# Designing a minibinder for a four helix bundle protein

The target is a four helix bundle protein from Gammaproteobacteria.

Target sequence: MAASLTRRYEHRKEIGVERDSLILYAKIEALFFQVYPTFKSYPKSETHGLCRRIKDMFISLLEAVGQAKEVASKRKLYLQQAAGYIQNIVSMFRLSRHQRYISRGFFEQLDIKITEIKKILVGFMRSVSRTRQTP

Starting binder sequence: QEFTREELLEMFLRVFRALFGEDEDDDDEDEEEEREVFDTMSDEQARTEIQALIILLAEVEEEERQ

Predicted structure:
Amino acid sequence: MAASLTRRYEHRKEIGVERDSLILYAKIEALFFQVYPTFKSYPKSETHGLCRRIKDMFISLLEAVGQAKEVASKRKLYLQQAAGYIQNIVSMFRLSRHQRYISRGFFEQLDIKITEIKKILVGFMRSVSRTRQTP
Amino acid sequence: QEFTREELLEMFLRVFRALFGEDEDDDDEDEEEEREVFDTMSDEQARTEIQALIILLAEVEEEERQ
Repeated sequence: MAASLTRRYEHRKEIGVERDSLILYAKIEALFFQVYPTFKSYPKSETHGLCRRIKDMFISLLEAVGQAKEVASKRKLYLQQAAGYIQNIVSMFRLSRHQRYISRGFFEQLDIKITEIKKILVGFMRSVSRTRQTP
Repeated sequence: QEFTREELLEMFLRVFRALFGEDEDDDDEDEEEEREVFDTMSDEQARTEIQALIILLAEVEEEERQ
């Protein structure tokens, strides 16, 4: 009876992890699709500079979230890496705004979406804490 | 004048636990995992990562107060 209850609790946790990771992944991907066309408006000098860096950070972020879903034994590590990638992206958008490569209005739209993504990420981080399963 | 390697580790672990909402129960296993990540970073990388996590934590705690 106690083992059955523990198994149901852990099964429900993995369903929640799957749901949370897919939601987080979809939100990040949607933001990336929204941002991608704006790179055409950056100066050509940034094609292999800031634009390349932003693209690489989004790809790394999507990979980290995917790995957090797939690799339970390193889930917390991949989520911590995702947090770092998000802050790097924020910094690069602030630089883009400072250089006037993107408008203030567009930056404010990005900031709203990023804030949502941060909330989802931290909610996911907290939901996976205190796991009873050992990797 | 600069933080020691051990002081950086203590700061990293504190921020990590605050973000994940972890309490006493997970200290040993989580610390080993986090120490492995920390050990791959230079002091400069560690300061950068700790700063990123502090900013994220501050933003989340501000939202929770609202």

Nothing here is measured in a lab: every structure and every effect is a computer prediction.

## Round 1: I55Q

What does I55Q, a polar amide in place of a branched hydrocarbon, do in the binder's third helix?

Prediction: The mutation is predicted to be neutral. The starting binder cannot be placed reliably on the target, whereas the variant rests Gln55 against the target's Gln87. That contact brings no clear advantage, so the starting design remains the parent sequence, the one on which the next mutations are made.

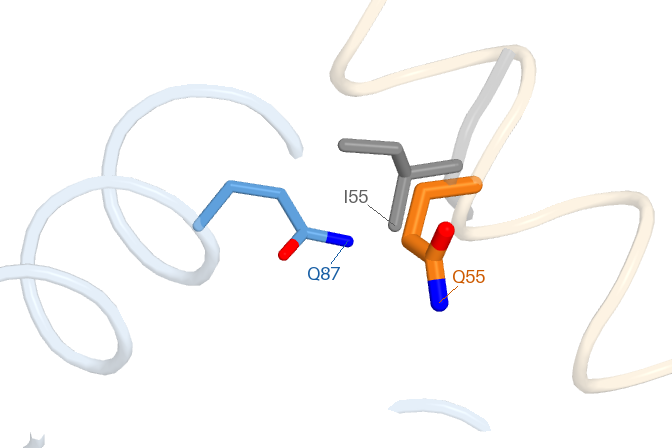
I55Q beside the target's Gln87, with the old side chain in gray, the new one in orange and target residues in blue. Dashes in these pictures mark polar contacts in a single prediction; the text counts only contacts that most of the models share.

## Round 2: E63Q

Does removing a negative charge near the end of the binder's third helix, with E63Q, matter?

Prediction: Affinity is expected to stay about the same. Glutamine keeps roughly the shape of glutamate, and neither version has dependable contacts to compare. The mutation is not kept.

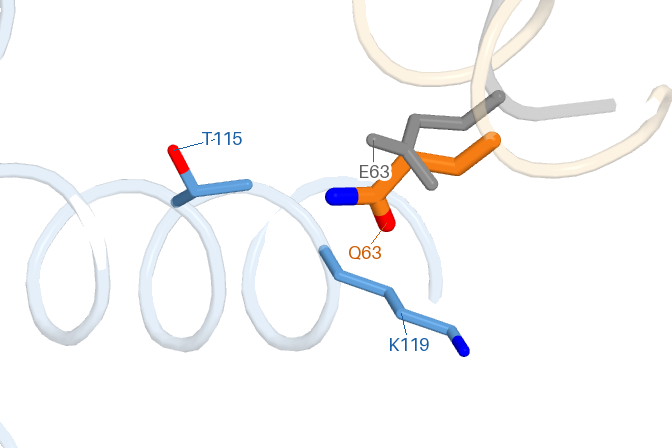
E63Q with the target's Thr115 and Lys119.

## Round 3: F20W, E29Q and E63F

What happens when F20W, E29Q and E63F change the binder's first, second and third helices, respectively?

Prediction: The combination is a predicted loss. It enlarges one aromatic ring, adds another and removes two negative charges, yet the binder still has no settled position. No contacts explain the decline, and all three mutations are dropped.

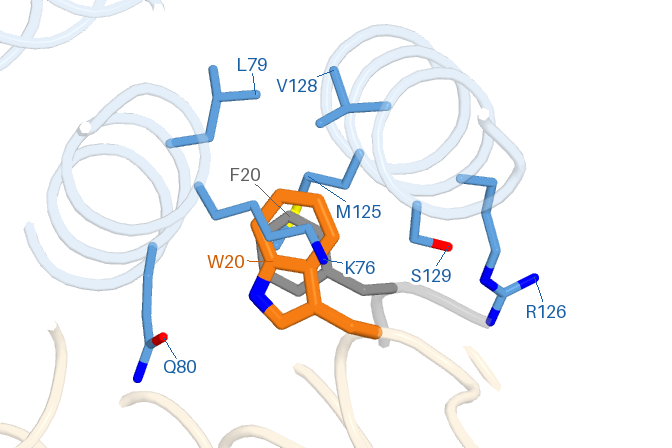
F20W among target residues including Lys76, Leu79 and Met125.

## Round 4: L53F

How does the binder's third helix respond to L53F?

Prediction: This mutation is expected to reduce affinity. Phenylalanine is hydrophobic like leucine, but larger and more rigid. It may fit less well, though the placement is too uncertain to show this. Leu53 stays.

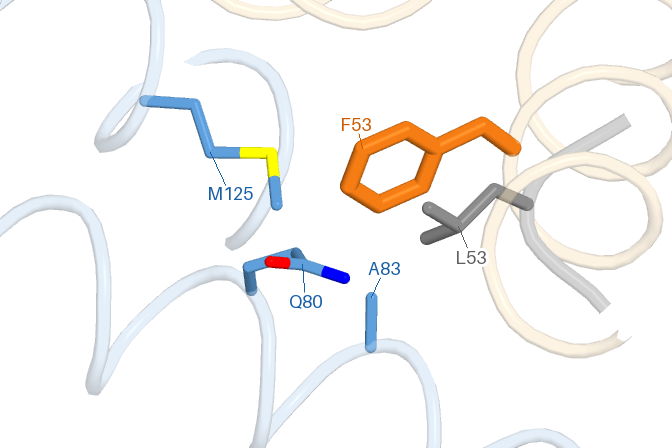
L53F with the target's Gln80, Ala83 and Met125.

## Round 5: L19M

What comes of L19M, which puts an unbranched side chain in the binder's first helix?

Prediction: The swap is predicted to be deleterious. Methionine keeps the position nonpolar while adding flexibility, but there are no trustworthy contacts before or after to suggest a cause. The parent sequence keeps Leu19.

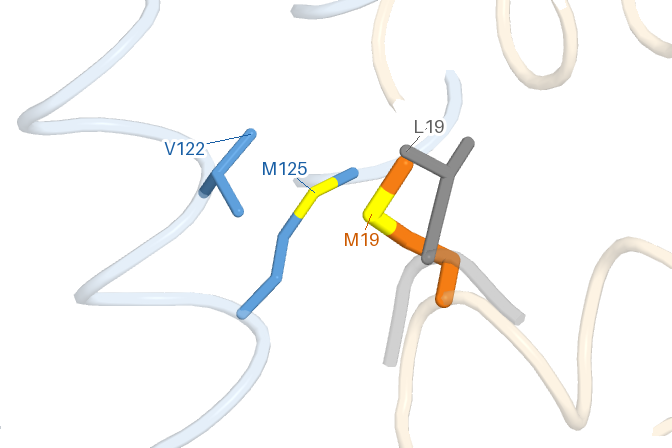
L19M with the target's Val122 and Met125.

## Round 6: E64D

Does shortening an acidic side chain with E64D, late in the binder's third helix, make a difference?

Prediction: No appreciable change in affinity is expected. Aspartate holds the same charge one carbon closer to the backbone, and the binding arrangement stays unresolved. Glu64 is retained.

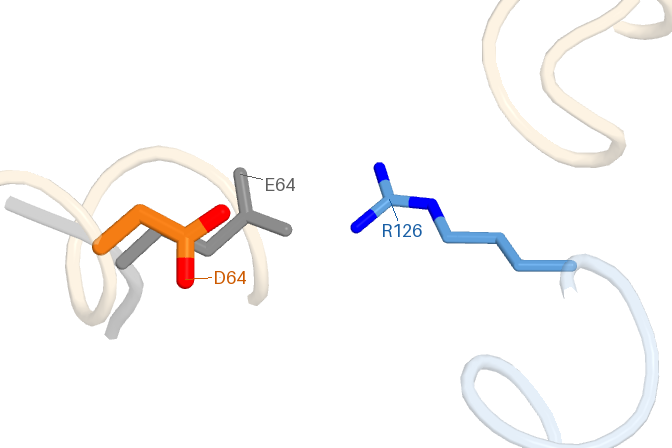
E64D with the target's Arg126.

## Round 7: E22D, E33K and A52S

What if the binder takes E22D in a loop, E33K in its second helix and A52S in its third?

Prediction: Together they are predicted to be neutral. A shorter acid, a reversed charge and an added hydroxyl leave the binder without a well-defined site. Opposing effects could be cancelling out, and none of the three is carried forward.

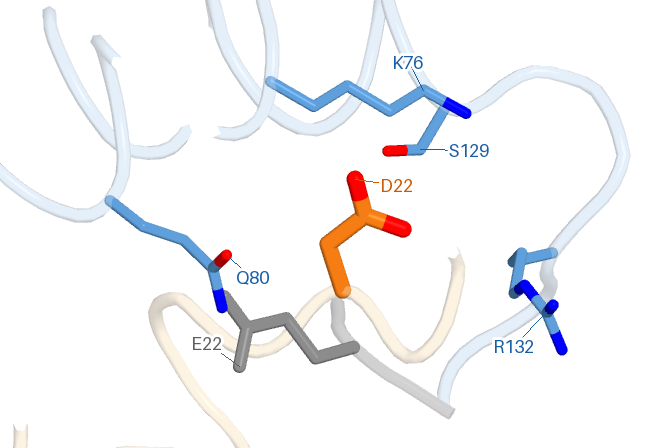
E22D with the target's Lys76, Gln80, Ser129 and Arg132, the old binder overlaid on the new pose.

## Round 8: L19Q

How does a polar residue fare at position 19 of the binder's first helix, with L19Q?

Prediction: The result is a predicted loss, and Leu19 stays. Again there are no reliable contacts to read. Since methionine and glutamine both do worse, leucine's branched, nonpolar shape may be what suits this position.

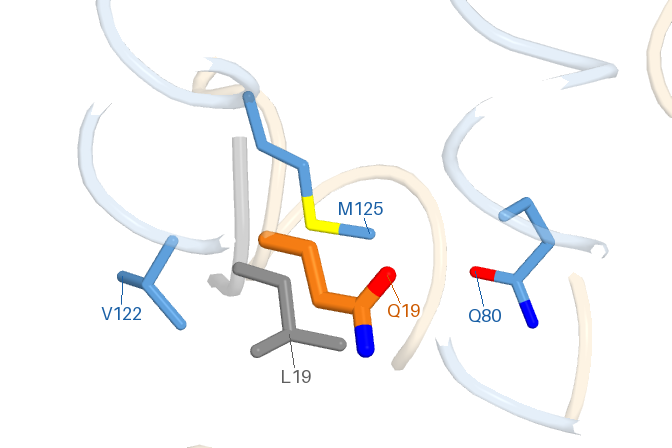
L19Q with the target's Gln80, Val122 and Met125.

## Round 9: F16W, F20H and E29I

What follows from F16W and F20H in the binder's first helix, plus E29I in its second?

Prediction: The set is expected to reduce affinity. One ring grows, another becomes smaller and more polar, and an acid turns hydrophobic. With neither design placed convincingly, the cause remains open, and the parent sequence is unchanged.

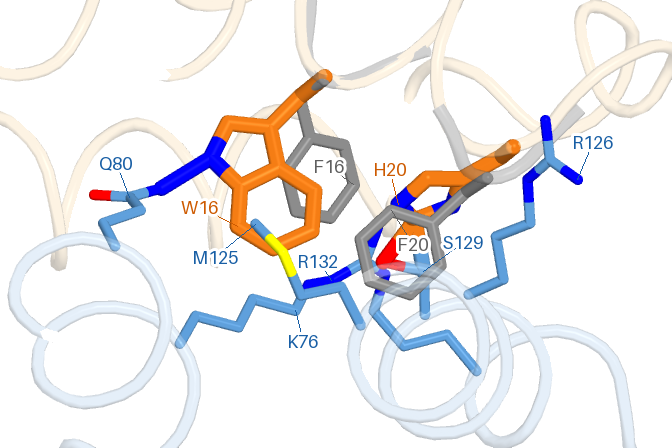
F20H and F16W with target residues including Lys76, Gln80 and Met125, the old binder overlaid on the new pose.

## Round 10: F16Y, D39A and L56F

How do F16Y, D39A and L56F, in the binder's first, second and third helices, act together?

Prediction: They bring a large predicted gain, and this variant becomes the parent sequence. The previously unsettled binder now has a defined position. Its Phe56 nestles among the target's Ala83, Ile86, Gln87, Lys118, Leu121 and Val122, a largely nonpolar patch suited to an aromatic ring. The binder's Tyr16 lies against the target's Lys76, while Ala39 makes no consistent contact.

Burial of Phe56 is a plausible explanation, but the three mutations arrive together and none can be credited alone.

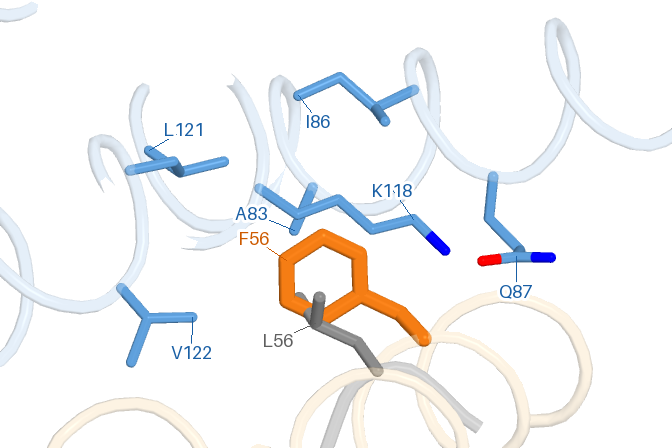
L56F with the target's Ala83, Ile86, Gln87, Lys118, Leu121 and Val122.

## Round 11: F56Y

What does F56Y do by adding a hydroxyl to that ring in the binder's third helix?

Prediction: Affinity is expected to fall sharply. Phe56 sits against the target's Ile86, Leu121 and their neighbors, but with Tyr56 the binder loses its defined position. A likely reason is that burying a hydroxyl is costly without a hydrogen bond partner to replace water. Phe56 stays.

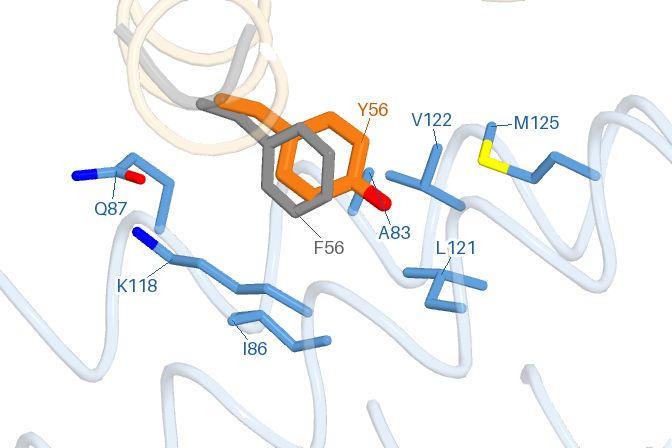
F56Y with target residues including Ile86, Leu121 and Val122, the variant overlaid on the earlier design's pose.

## Round 12: E32K, E34Q and E59D

What is the effect of E32K and E34Q in the binder's second helix, with E59D in its third?

Prediction: The trio is predicted to be deleterious and is discarded. The binder's Glu59 forms salt bridges with the target's Arg94 and Lys118, whereas the shorter Asp59 reaches only Lys118. Binder Glu34 hydrogen bonds to target Gln80, which Gln34 merely grazes. Position 32 has no lasting contact either way.

Elsewhere, binder Glu63 gains packing and a salt bridge with target Lys119, and binder Phe20 loses its contact with target Leu79. The lost polar links at 34 and 59 may contribute to the decline.

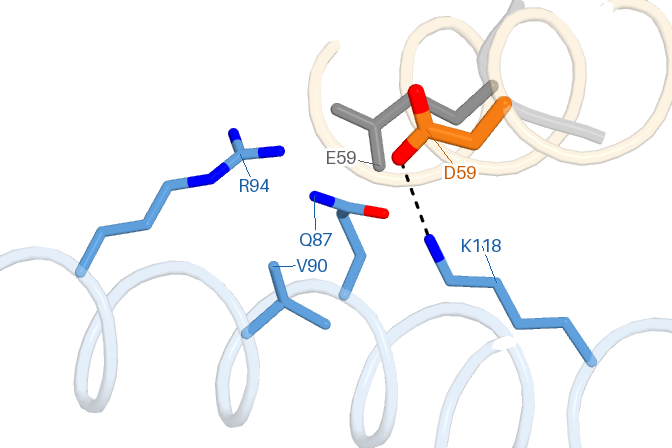
E59D with the target's Gln87, Val90, Arg94 and Lys118.

## Round 13: L19M, E34R and E59D

What happens when L19M and E34R, in the binder's first and second helices, accompany E59D?

Prediction: This is another predicted loss, so the parent sequence stands. Binder Leu19 touches the target's Gln80 and Met125, but Met19 keeps only Met125. Arg34 gives up the hydrogen bond to target Gln80 and brings a positive charge near target Lys76, where repulsion is likely. Asp59 again misses the target's Arg94.

New packing of binder Tyr16 on target Gln80, and of binder Glu63 on target Lys119, apparently does not compensate.

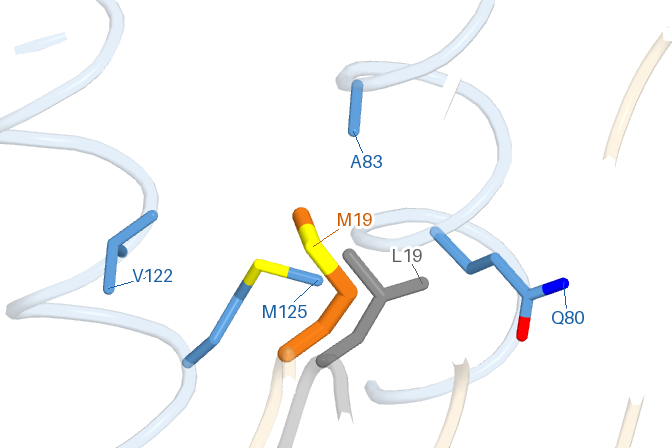
L19M with the target's Gln80, Ala83, Val122 and Met125.

## Round 14: E33M

How does E33M, from acidic to nonpolar, affect the binder's second helix?

Prediction: The mutation is predicted to be strongly deleterious and is rejected. Glu33 only brushes the target's Ser73, yet with Met33 the binder can no longer be placed reliably. So faint a contact does not explain so large an effect.

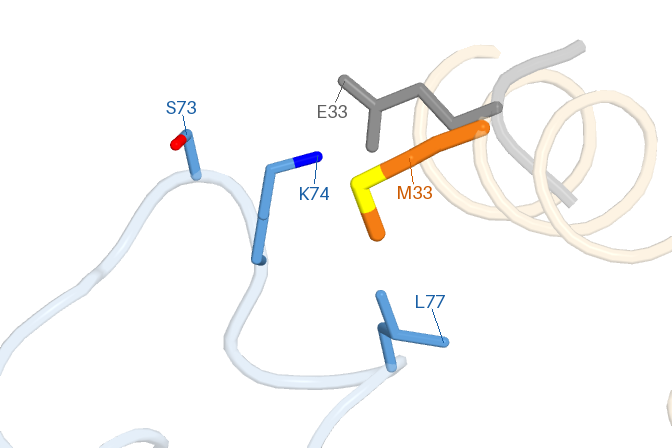
E33M with the target's Ser73, Lys74 and Leu77, the variant overlaid on the earlier design's pose.

## Round 15: A52R

What does a long, positively charged side chain do in the binder's third helix, with A52R?

Prediction: Affinity is expected to be essentially unchanged. Ala52 contacts the target's Gln87, while Arg52 also lies against the target's Gly84 and Asn88, hydrogen bonding to Asn88 and the Gly84 backbone. Binder Asp28 gains a salt bridge with target Lys76, and binder Glu59 a hydrogen bond to target Gln87.

The cost of immobilizing arginine and stripping away its water may offset these additions. Ala52 is retained.

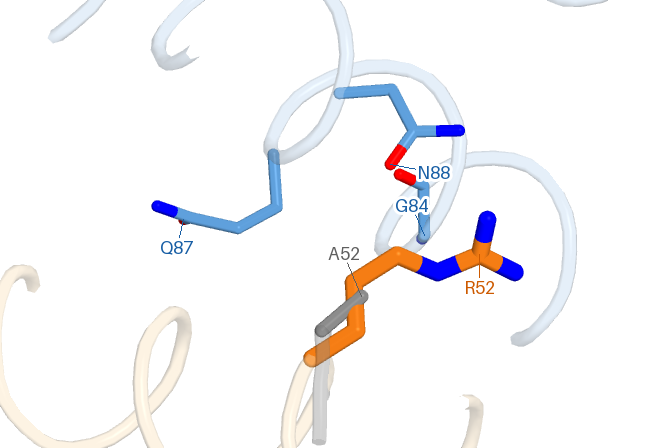
A52R with the target's Gly84, Gln87 and Asn88.

## Round 16: G21L

What comes of G21L, in the loop after the binder's first helix?

Prediction: The mutation is expected to enhance affinity greatly, and it joins the parent sequence. Gly21 hardly reaches the target's Arg126, whereas Leu21 packs against it and makes a backbone hydrogen bond to the target's Thr131. Binder Tyr16 also gains a hydrogen bond to target Lys76.

Arginine's hydrocarbon stem can serve as a packing surface for leucine, and replacing a flexible glycine may also steady the loop.

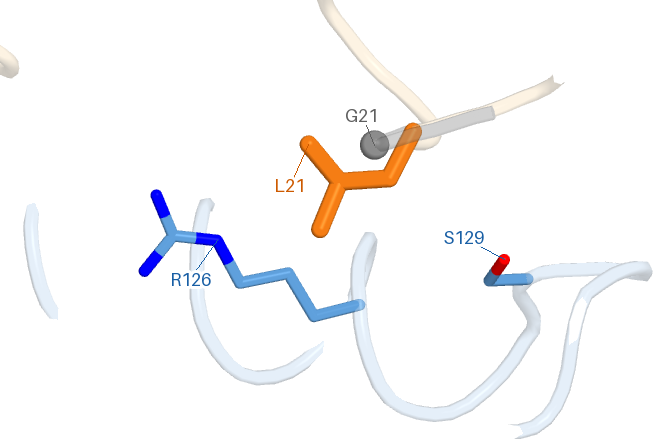
G21L with the target's Arg126 and Ser129.

## Round 17: V37H

Does V37H, a polar ring in place of valine, change things in the binder's second helix?

Prediction: It is predicted to be beneficial and is carried forward. Both side chains lean on the target's Leu77, so that contact alone does not explain the gain. A hydrogen bond appears between binder Glu49 and target Gln80, suggesting an indirect effect on how the helices sit.

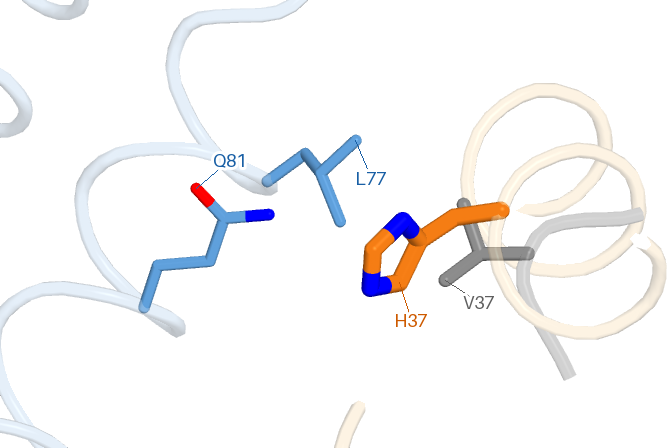
V37H with the target's Leu77 and Gln81.

## Round 18: E34V, A52L and L53M

How does the binder fare with E34V in its second helix and A52L and L53M in its third?

Prediction: The outcome is a large predicted loss, and none is kept. Val34 cannot reproduce Glu34's hydrogen bond to the target's Gln80. Leu53 packs against the target's Gln80 and Ala83, while Met53 only skims Gln80. Leu52 does make fuller contact than alanine with the target's Gln87 and Asn88.

Binder Tyr16 trades its hydrogen bond to target Lys76 for packing on Gln80, and binder Asp28 gains a salt bridge to Lys76. The target's Arg130 loses its packing with binder Glu22 and its salt bridge with binder Asp25. Disruption around Gln80 may thus spread to the loop, though no single mutation can be blamed.

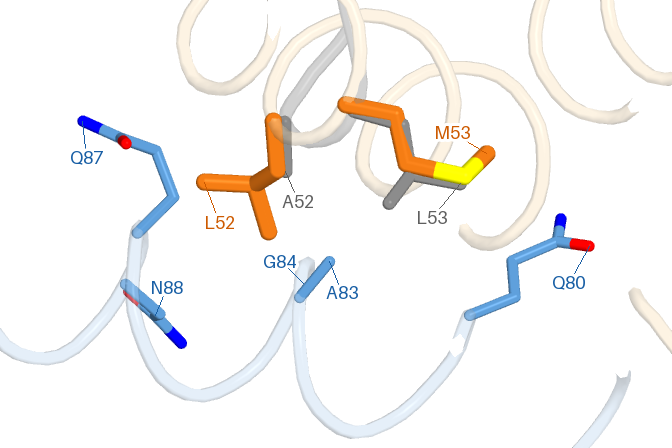
L53M and A52L with the target's Gln80, Ala83, Gly84, Gln87 and Asn88.

## The final design

The best design comes from round 17 and carries F16Y, G21L, V37H, D39A and L56F. It is a large predicted gain over the start, with a confidently modelled interface.

Final binder sequence: QEFTREELLEMFLRVYRALFLEDEDDDDEDEEEEREHFATMSDEQARTEIQALIIFLAEVEEEERQ

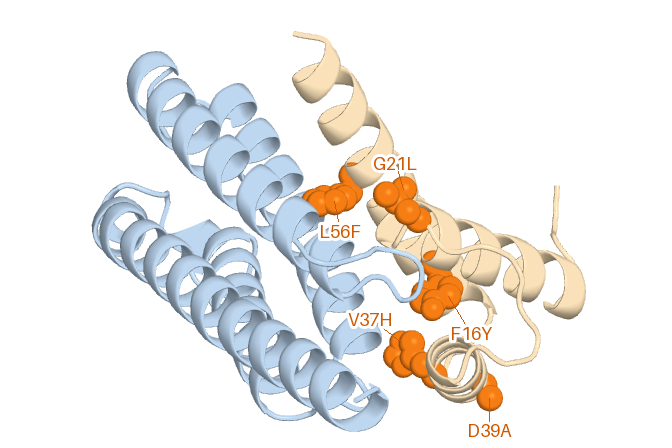
The final complex, with the target in pale blue, the binder in pale orange and side chains that differ from the start as orange spheres.

## What this target wants from a binder

The predictions favor a hydrophobic center, with phenylalanine at binder position 56 against the target's Ala83, Leu121 and Val122. The binder's Leu19 and Phe20 cover target Met125, and its Leu53 meets target Gln80 and Ala83. Leucine is favored over glycine at binder position 21, beside target Arg126, and histidine over valine at 37, beside target Leu77.

Around this center, the modelled interface pairs binder acids with the target's positive charges: Glu59 with Arg94 and Lys118, Glu22 and Asp30 with Lys76, Asp25 and Asp28 with Arg130, and Glu64 with Arg126. Hydrogen bonds link binder Tyr16 to target Lys76, and binder Glu34 and Glu49 to target Gln80.

In the binder, the predictions argue strongly against tyrosine at 56 and methionine at 33. Replacing Leu19 or Leu53 also fares poorly, although the single mutations there predate a reliable placement. Shortening Glu59 or replacing Glu34 looks risky, on evidence from combined mutations only. Extra contacts alone, as with Arg52, do not guarantee a predicted gain.